# A nanobody against an FeS-binding protein from Cytophagales

Target, an FeS-binding protein from Cytophagales: MENKNLRIRINLDRSFHADDLKLRYTLVDTIEDRGIGEVWEEGMGDGYLELNVELDYSEEKVQEINSILASLGLKESTELFLEELE

Starting nanobody, numbered sequentially along the chain: QVQLVESGGGLVQAGGSLRLSCAASGRTDSILVMGWFRQAQGKEREFVATIFVDGGSTYYTNSVKGRFTISRDDATNTVYLQMNSLKPEDTAIYYCAALVVIGRDPGGKRVYEIYWGQGTQVTVSS

A model of the two together, with the target as the first chain:
């Protein structure tokens, strides 16, 4: 098992709305409630949200992330980057 | 419940500065994020800046980077927006917003709500 960072970048293709903050925290809660990993850093900018998730990497966990994103209609607008933690 | 009261708006010449304040009251220990949005006449409300209470990270829309600074006074639960080098296109009603945890649903998940202030007018003349 390898502890890694999964950087999740959600491109909104529009100006950021206040309700996007609710979406972001709902996503954080869902990831942590399923035991996928721990969200340790959150970012945002013009037209995007970003999460950094520390996890023990497995393909199953990435599939769970994709399932969550698909259920929110975000899969095609989201980029995943798997990165070394240290 | 959280109440937000903005102040500091007004009329200013292009190139000038203003400082907006937003005082939060009520259950302020449940606030996760505070920020500023603005709405020009005939346009949708748009993001300006946010500050995250935990860690103090700040984010800005591109058109205000380098000119606007958001900050927070932990002791008073007040956020500020320092607006420098103002342009006529910054003219808008500026709204303070807060993302708040208001409780948990029957499944134990946190329930979030956005609270808004009444807004303060900023007018930048050329």
């Amino acid at each position: 098992m390898e502890n890694k960072n999964l950087r999740i970048r959600i491109n909104l293709d529009r100006s950021f709305h206040a309700d996007d903050l609710k979406l972001r925290y709902t996503l954080v809660d869902t990831i942590e409630d399923r035991g996928i990993g721990e969200v340790w850093e959150e970012g945002m900018g013009d037209g995007y949200l970003e999460l950094n998730v520390e996890l023990d990497y497995s393909e199953e966990k990435v599939q769970e992330i994709n399932s969550i994103l698909a259920s929110l209609g975000l899969k095609e607008s989201t980029e995943l980057f798997l990165e070394e933690l240290e | 419940q959280v109440q937000l009261v903005e102040s500091g708006g007004g009329l200013v010449q292009a190139g000038g500065s203003l400082r907006l304040s937003c005082a939060a009251s009520g259950r302020t220990d449940s606030i996760l994020v505070m920020g500023w949005f603005r709405q020009a006449q005939g346009k949708e409300r748009e993001f300006v800046a946010t500050i995250f209470v935990d860690g103090g990270s700040t984010y800005y829309t591109n058109s205000v980077k380098g000119r606007f600074t958001i900050s927070r006074d932990d002791a008073t639960n007040t956020v500020y927006l320092q607006m420098n080098s103002l342009k006529p296109e910054d003219t808008a009603i500026y709204y303070c917003a807060a993302l708040v945890v208001i409780g948990r649903d029957p499944g134990g998940k946190r329930v979030y709500e956005i609270y808004w202030g009444q807004g303060t007018q900023v007018t930048v003349s050329s």

All structures and binding outcomes here come from computation, not measurement.

## CDR3 and CDR1 at the target helix

In round 1, the L99→V + Y112→W variant's predicted binding falls far short of the starting design, our first template. In the binder's CDR3, L99 rests against target L21, K22 and Y25, and the shorter valine no longer reaches K22. Tryptophan at 112 touches target K22, Y25 and T26 but lacks the tyrosine's hydrogen bond to D29. Either loss could matter.

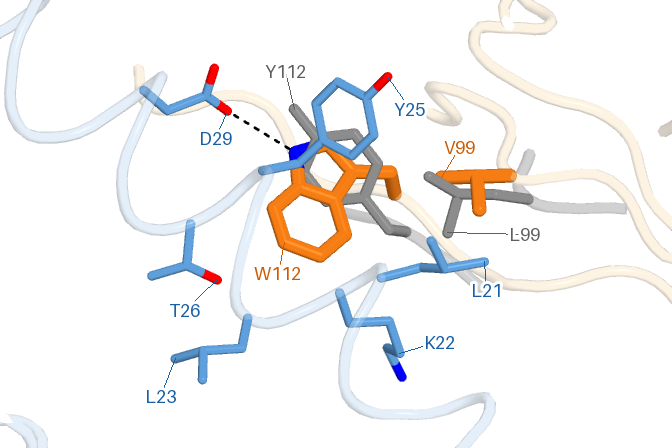
L99→V + Y112→W near target L21, K22, Y25 and D29, with old side chains gray, new ones orange and target residues blue. Here and below, any dashes link polar atoms that lie close in one sampled model; the text counts only contacts that most of the models share.

By the model's reckoning, round 2's V33→W variant is a weaker binder than the template. This CDR1 valine lies against target Y25, whereas the tryptophan meets L21 instead. In these surroundings, the exchange apparently does not pay.

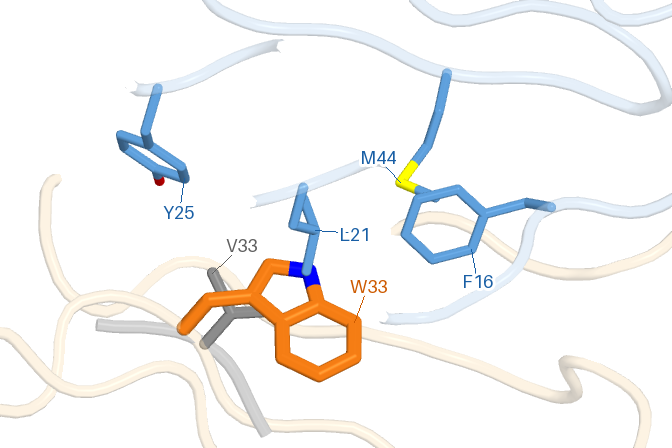
V33→W beside target L21 and Y25.

## CDR2 and the CDR3 salt bridge

If the binder is given T50→S + R110→W in round 3, it is predicted to bind worse. Serine lacks threonine's methyl group and only grazes target M44. In CDR3, tryptophan lies against target D29 but cannot replace the arginine's salt bridge, and binder K109 loses its hydrogen bond to target T30.

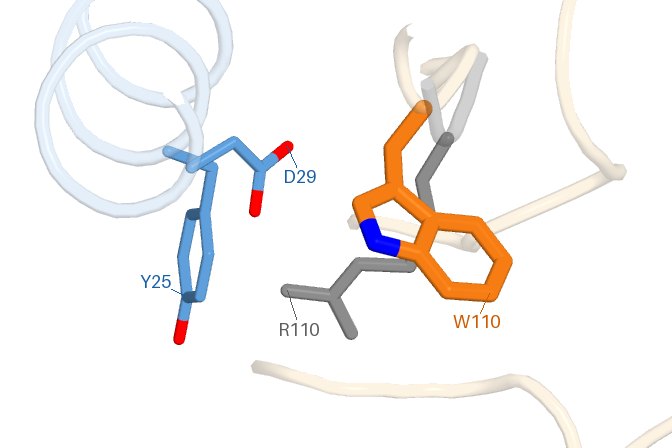
R110→W beside target Y25 and D29.

Round 4's F52→E + L99→I weakens predicted binding. The CDR2 phenylalanine covers target R24, Y25 and M44; glutamate trades all that for a salt bridge with R24. Isoleucine at 99 also lets go of target Y25. The new charge pair seems not to compensate for the lost packing.

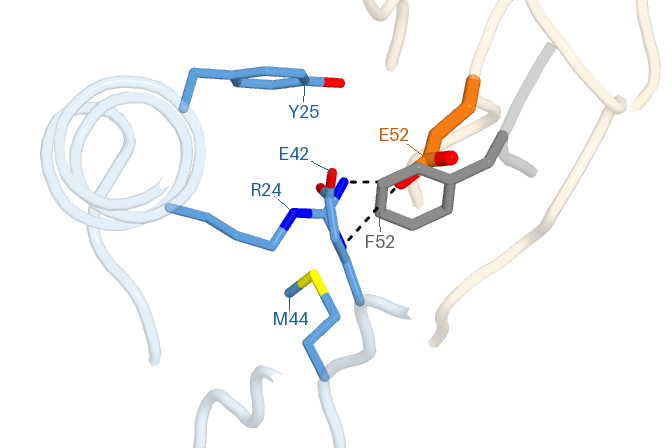
F52→E among target R24, Y25, E42 and M44.

With T50→V + Y59→H in round 5, the modelled affinity rises, and this becomes the template. Valine keeps the contact with target M44 while replacing a hydroxyl with a methyl, which plausibly suits a methionine neighbour. Histidine stays against target G43 and M44 but drops the tyrosine's hydrogen bond to the E42 backbone. We cannot credit either change alone.

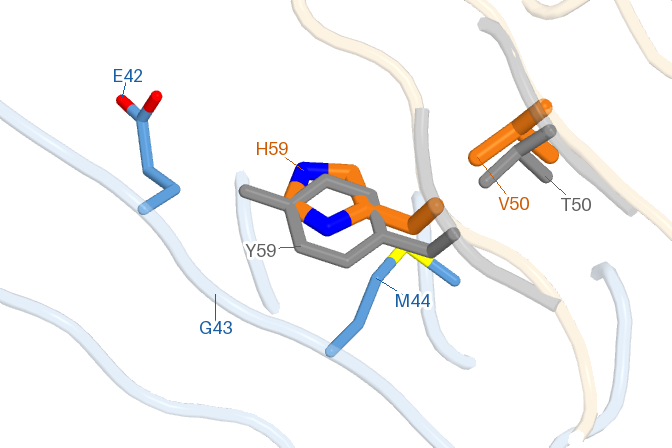
T50→V + Y59→H beside target E42, G43 and M44.

In round 6, the V101→L + R110→K variant outperforms the template in predicted binding, and both changes carry forward. Neither residue at CDR3 position 101 touches the target steadily, and lysine preserves the salt bridge to target D29. Binder H59 gains a hydrogen bond to target E42, while F47 and V50 lose touch with target M44. These contacts do not readily explain the gain.

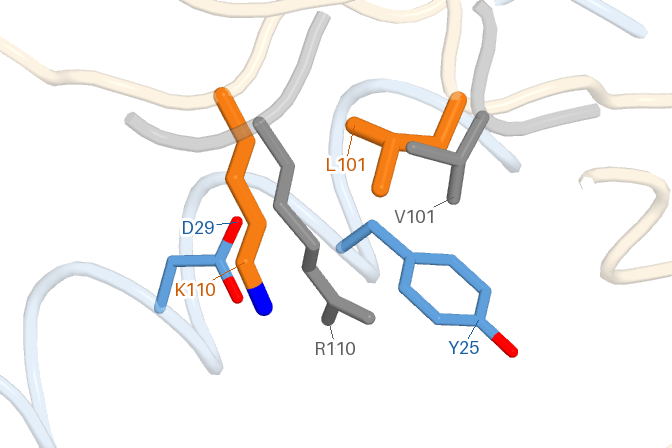
V101→L + R110→K, with target Y25 and D29.

The model reckons round 7's L99→F + K110→R variant a far weaker binder than the template. Phenylalanine meets the same target residues as leucine, and arginine bridges to target D33 as well as D29. However, the binder's F52, S57 and H59 all lose contact with target E42. Perhaps the larger ring shifts the binder, though its effect is not isolated.

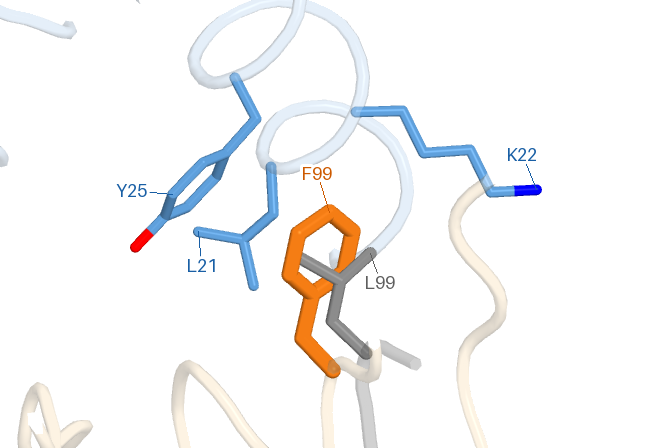
L99→F against target L21, K22 and Y25.

## Position 33 and the surrounding face

Given V33→W in round 8, the binder is expected to bind better, so this is the new template. Tryptophan now keeps the valine's contacts with target L21 and Y25 and adds a hydrogen bond to the L21 backbone. Binder F47 and V50 also close on L21, and F47 forms a backbone hydrogen bond with target S15, although the contacts with target E42 go.

The same change fared worse in round 2, before positions 50, 59, 101 and 110 were altered. Its value evidently depends on the rest of the binder.

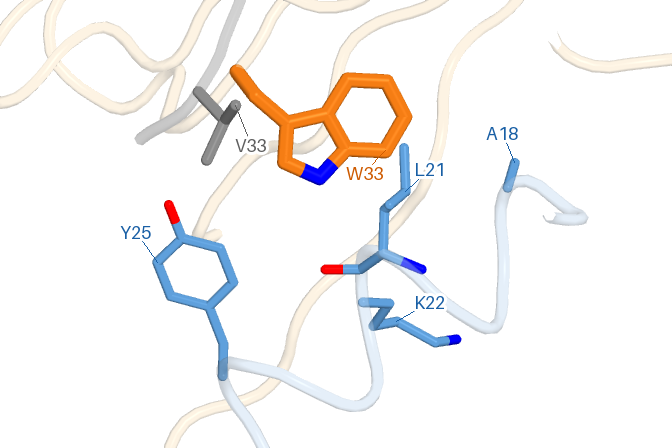
V33→W among target A18, L21, K22 and Y25.

Round 9's W33→D greatly weakens predicted binding. Aspartate gains a salt bridge with target R24 and a hydrogen bond to Y25, but it abandons L21, as does binder F47. Covering that hydrophobic leucine appears to be worth more than these polar contacts.

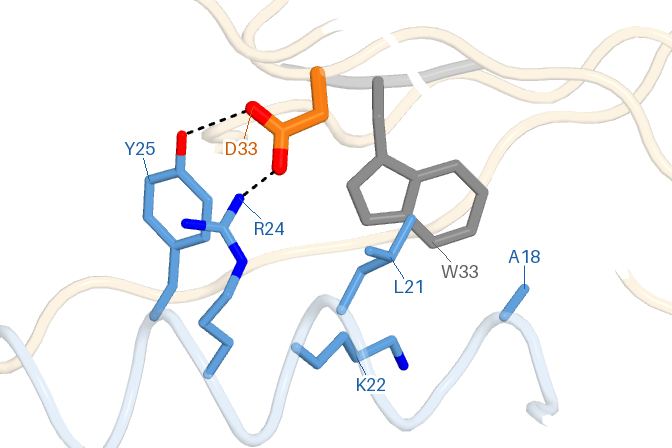
W33→D near target L21, R24 and Y25.

With F52→Q + I114→W in round 10, the computed affinity falls steeply. Glutamine gives up the ring's packing against target R24, Y25 and M44, merely brushing Y25 and E42. In CDR3, isoleucine touches target A18 and D19, while tryptophan spreads over A18, L21 and K22 and hydrogen-bonds to the A18 backbone. Binder F47 loses its hold on target S15 and L21. As in round 4, removing the ring at 52 is a plausible cost.

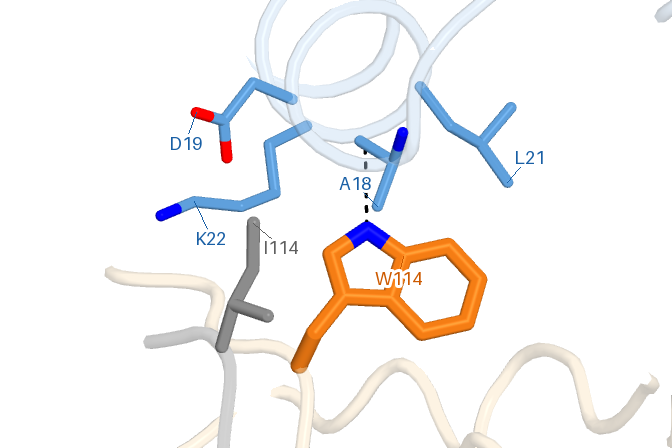
I114→W beside target A18, D19, L21 and K22.

In round 11, the W33→V + H59→Y variant, which restores two starting residues, underperforms the template in predicted binding. Valine still touches target L21 and Y25 but cannot hydrogen-bond to the L21 backbone, and binder F47 and V50 withdraw from L21. Tyrosine bonds to the backbone of target E42, where histidine bonded to that of M44. The result agrees with round 8, though it does not isolate position 59.

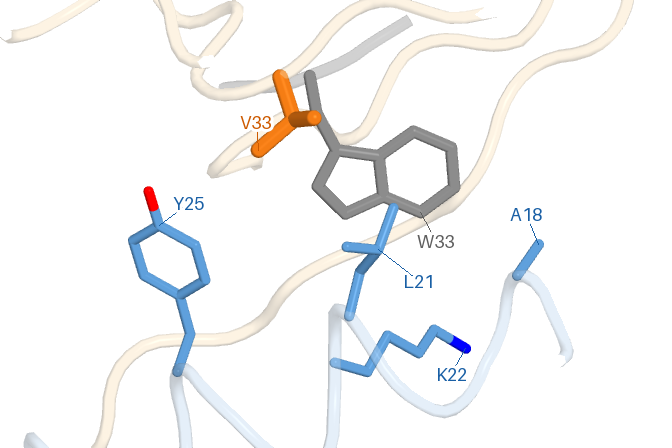
W33→V among target A18, L21, K22 and Y25.

## Position 112 and target K22 to D29

By the model's reckoning, round 12's V50→T + Y112→F variant binds much more weakly than the template. Binder Y112 lies along target K22, Y25, T26 and D29, hydrogen-bonding to D29. Without the hydroxyl, phenylalanine retains only Y25, suggesting that the bond helps seat the ring. Threonine at 50 also loses target L21, so the cost may be shared.

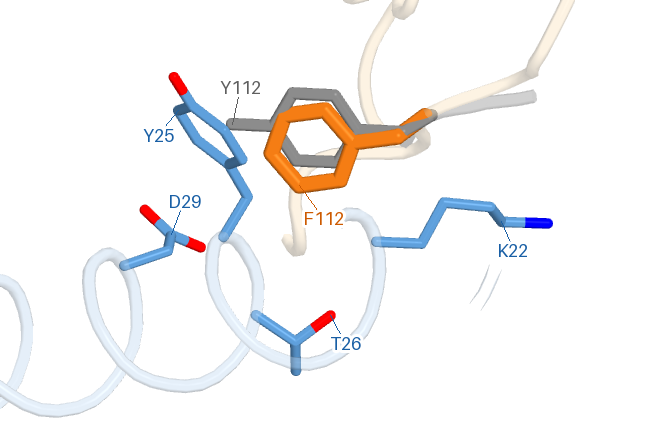
Y112→F near target K22, Y25, T26 and D29.

If given L99→A + Y112→L in round 13, the binder is predicted to bind far worse. Alanine is too short to keep the leucine's contacts with target K22 and Y25. Leucine at 112 still touches both, but not T26 or D29.

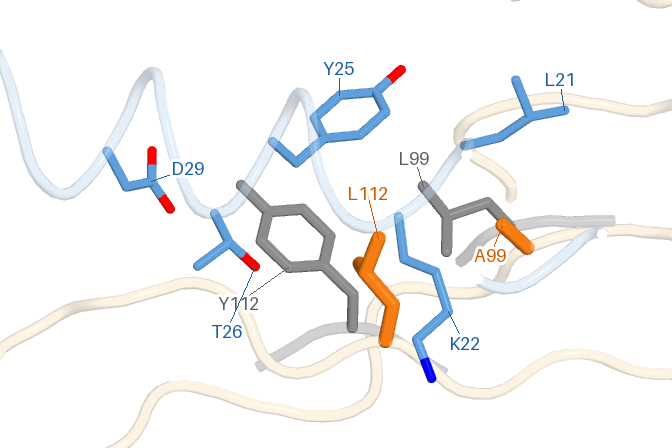
L99→A + Y112→L near target L21, K22, Y25, T26 and D29.

Y112→L alone, in round 14, weakens predicted binding. Again target T26 and the hydrogen bond to D29 are lost, so a purely hydrophobic side chain seems to do only part of the tyrosine's job. The drop is smaller than in round 13, which implies that L99 contributes too.

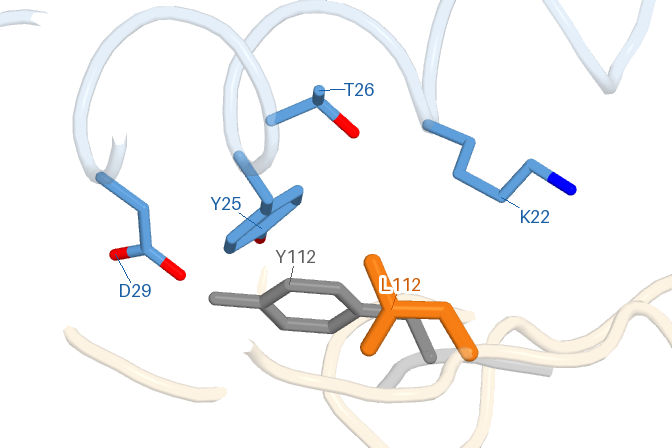
Y112→L near target K22, Y25, T26 and D29.

With K109→R + Y112→Q in round 15, the expected affinity drops sharply. In CDR3, K109 only skims target D33, and arginine finds no steady partner. Glutamine at 112 makes a backbone hydrogen bond with target K22 but loses the tyrosine's packing and its bond to D29. Polarity alone appears to be a poor substitute.

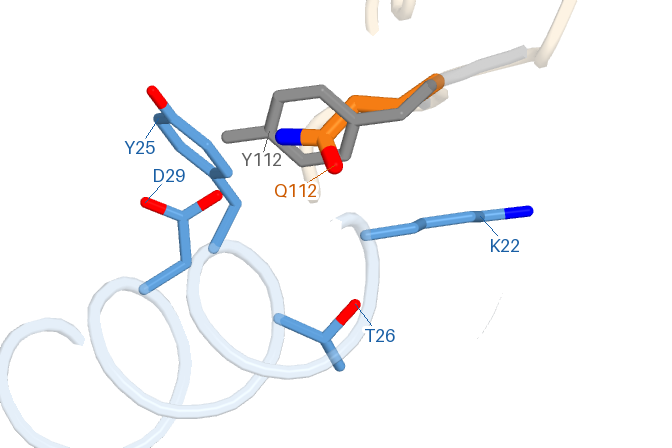
Y112→Q near target K22, Y25, T26 and D29.

In round 16, the L32→Q + Y112→H variant's predicted binding lies far below the template's. Glutamine in CDR1 still touches target Y25, though with a more polar side chain. Histidine meets Y25 and makes a backbone hydrogen bond with target K22, but it misses T26 and D29, probably because it is shorter than tyrosine.

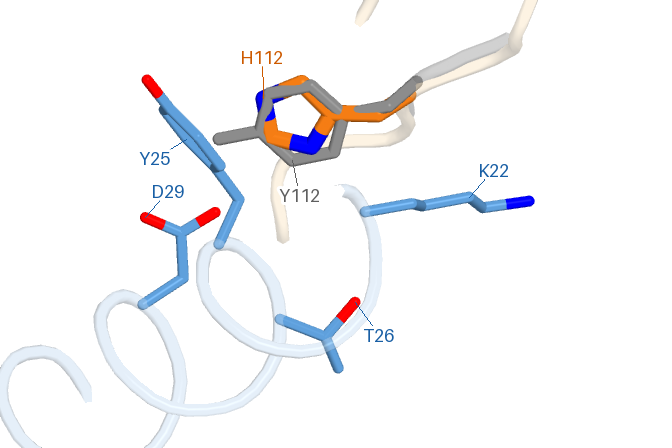
Y112→H near target K22, Y25, T26 and D29.

## The whole interface

The best design is the template from round 8, carrying V33→W + T50→V + Y59→H + V101→L + R110→K. It is predicted to bind far better than the start, with a confidently modelled interface.

Its sequence: QVQLVESGGGLVQAGGSLRLSCAASGRTDSILWMGWFRQAQGKEREFVAVIFVDGGSTHYTNSVKGRFTISRDDATNTVYLQMNSLKPEDTAIYYCAALVLIGRDPGGKKVYEIYWGQGTQVTVSS

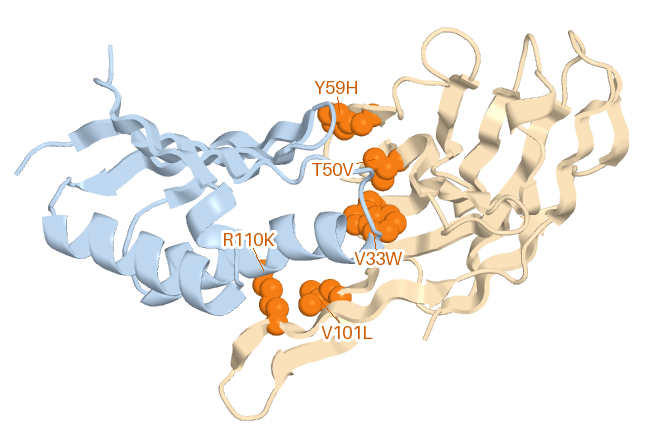
The final complex, with the target pale blue, the binder pale orange and side chains that differ from the start as orange spheres.

The predictions favor hydrophobic cover over the target's helical L21 and Y25 and its strand residue M44. The binder supplies this through L32, W33, F47, V50, F52 and L99, with tryptophan helping at 33 only in the later template. Binder F37, I114 and W116 gather around target A18, and N62 hydrogen-bonds to target D46.

At binder position 112 they favor tyrosine, which combines a ring against the helix with a hydroxyl that reaches target D29. Histidine at 59, leucine at 101 and lysine at 110 belong to the preferred design, but none is tested alone, and neither 101 nor 110 is among its steady contacts.

The predictions argue against trading hydrophobic cover at 33 or 52 for a salt bridge to target R24, and against replacing Y112. Every variant that alters L99 or F52 also fares worse, though always alongside a second change.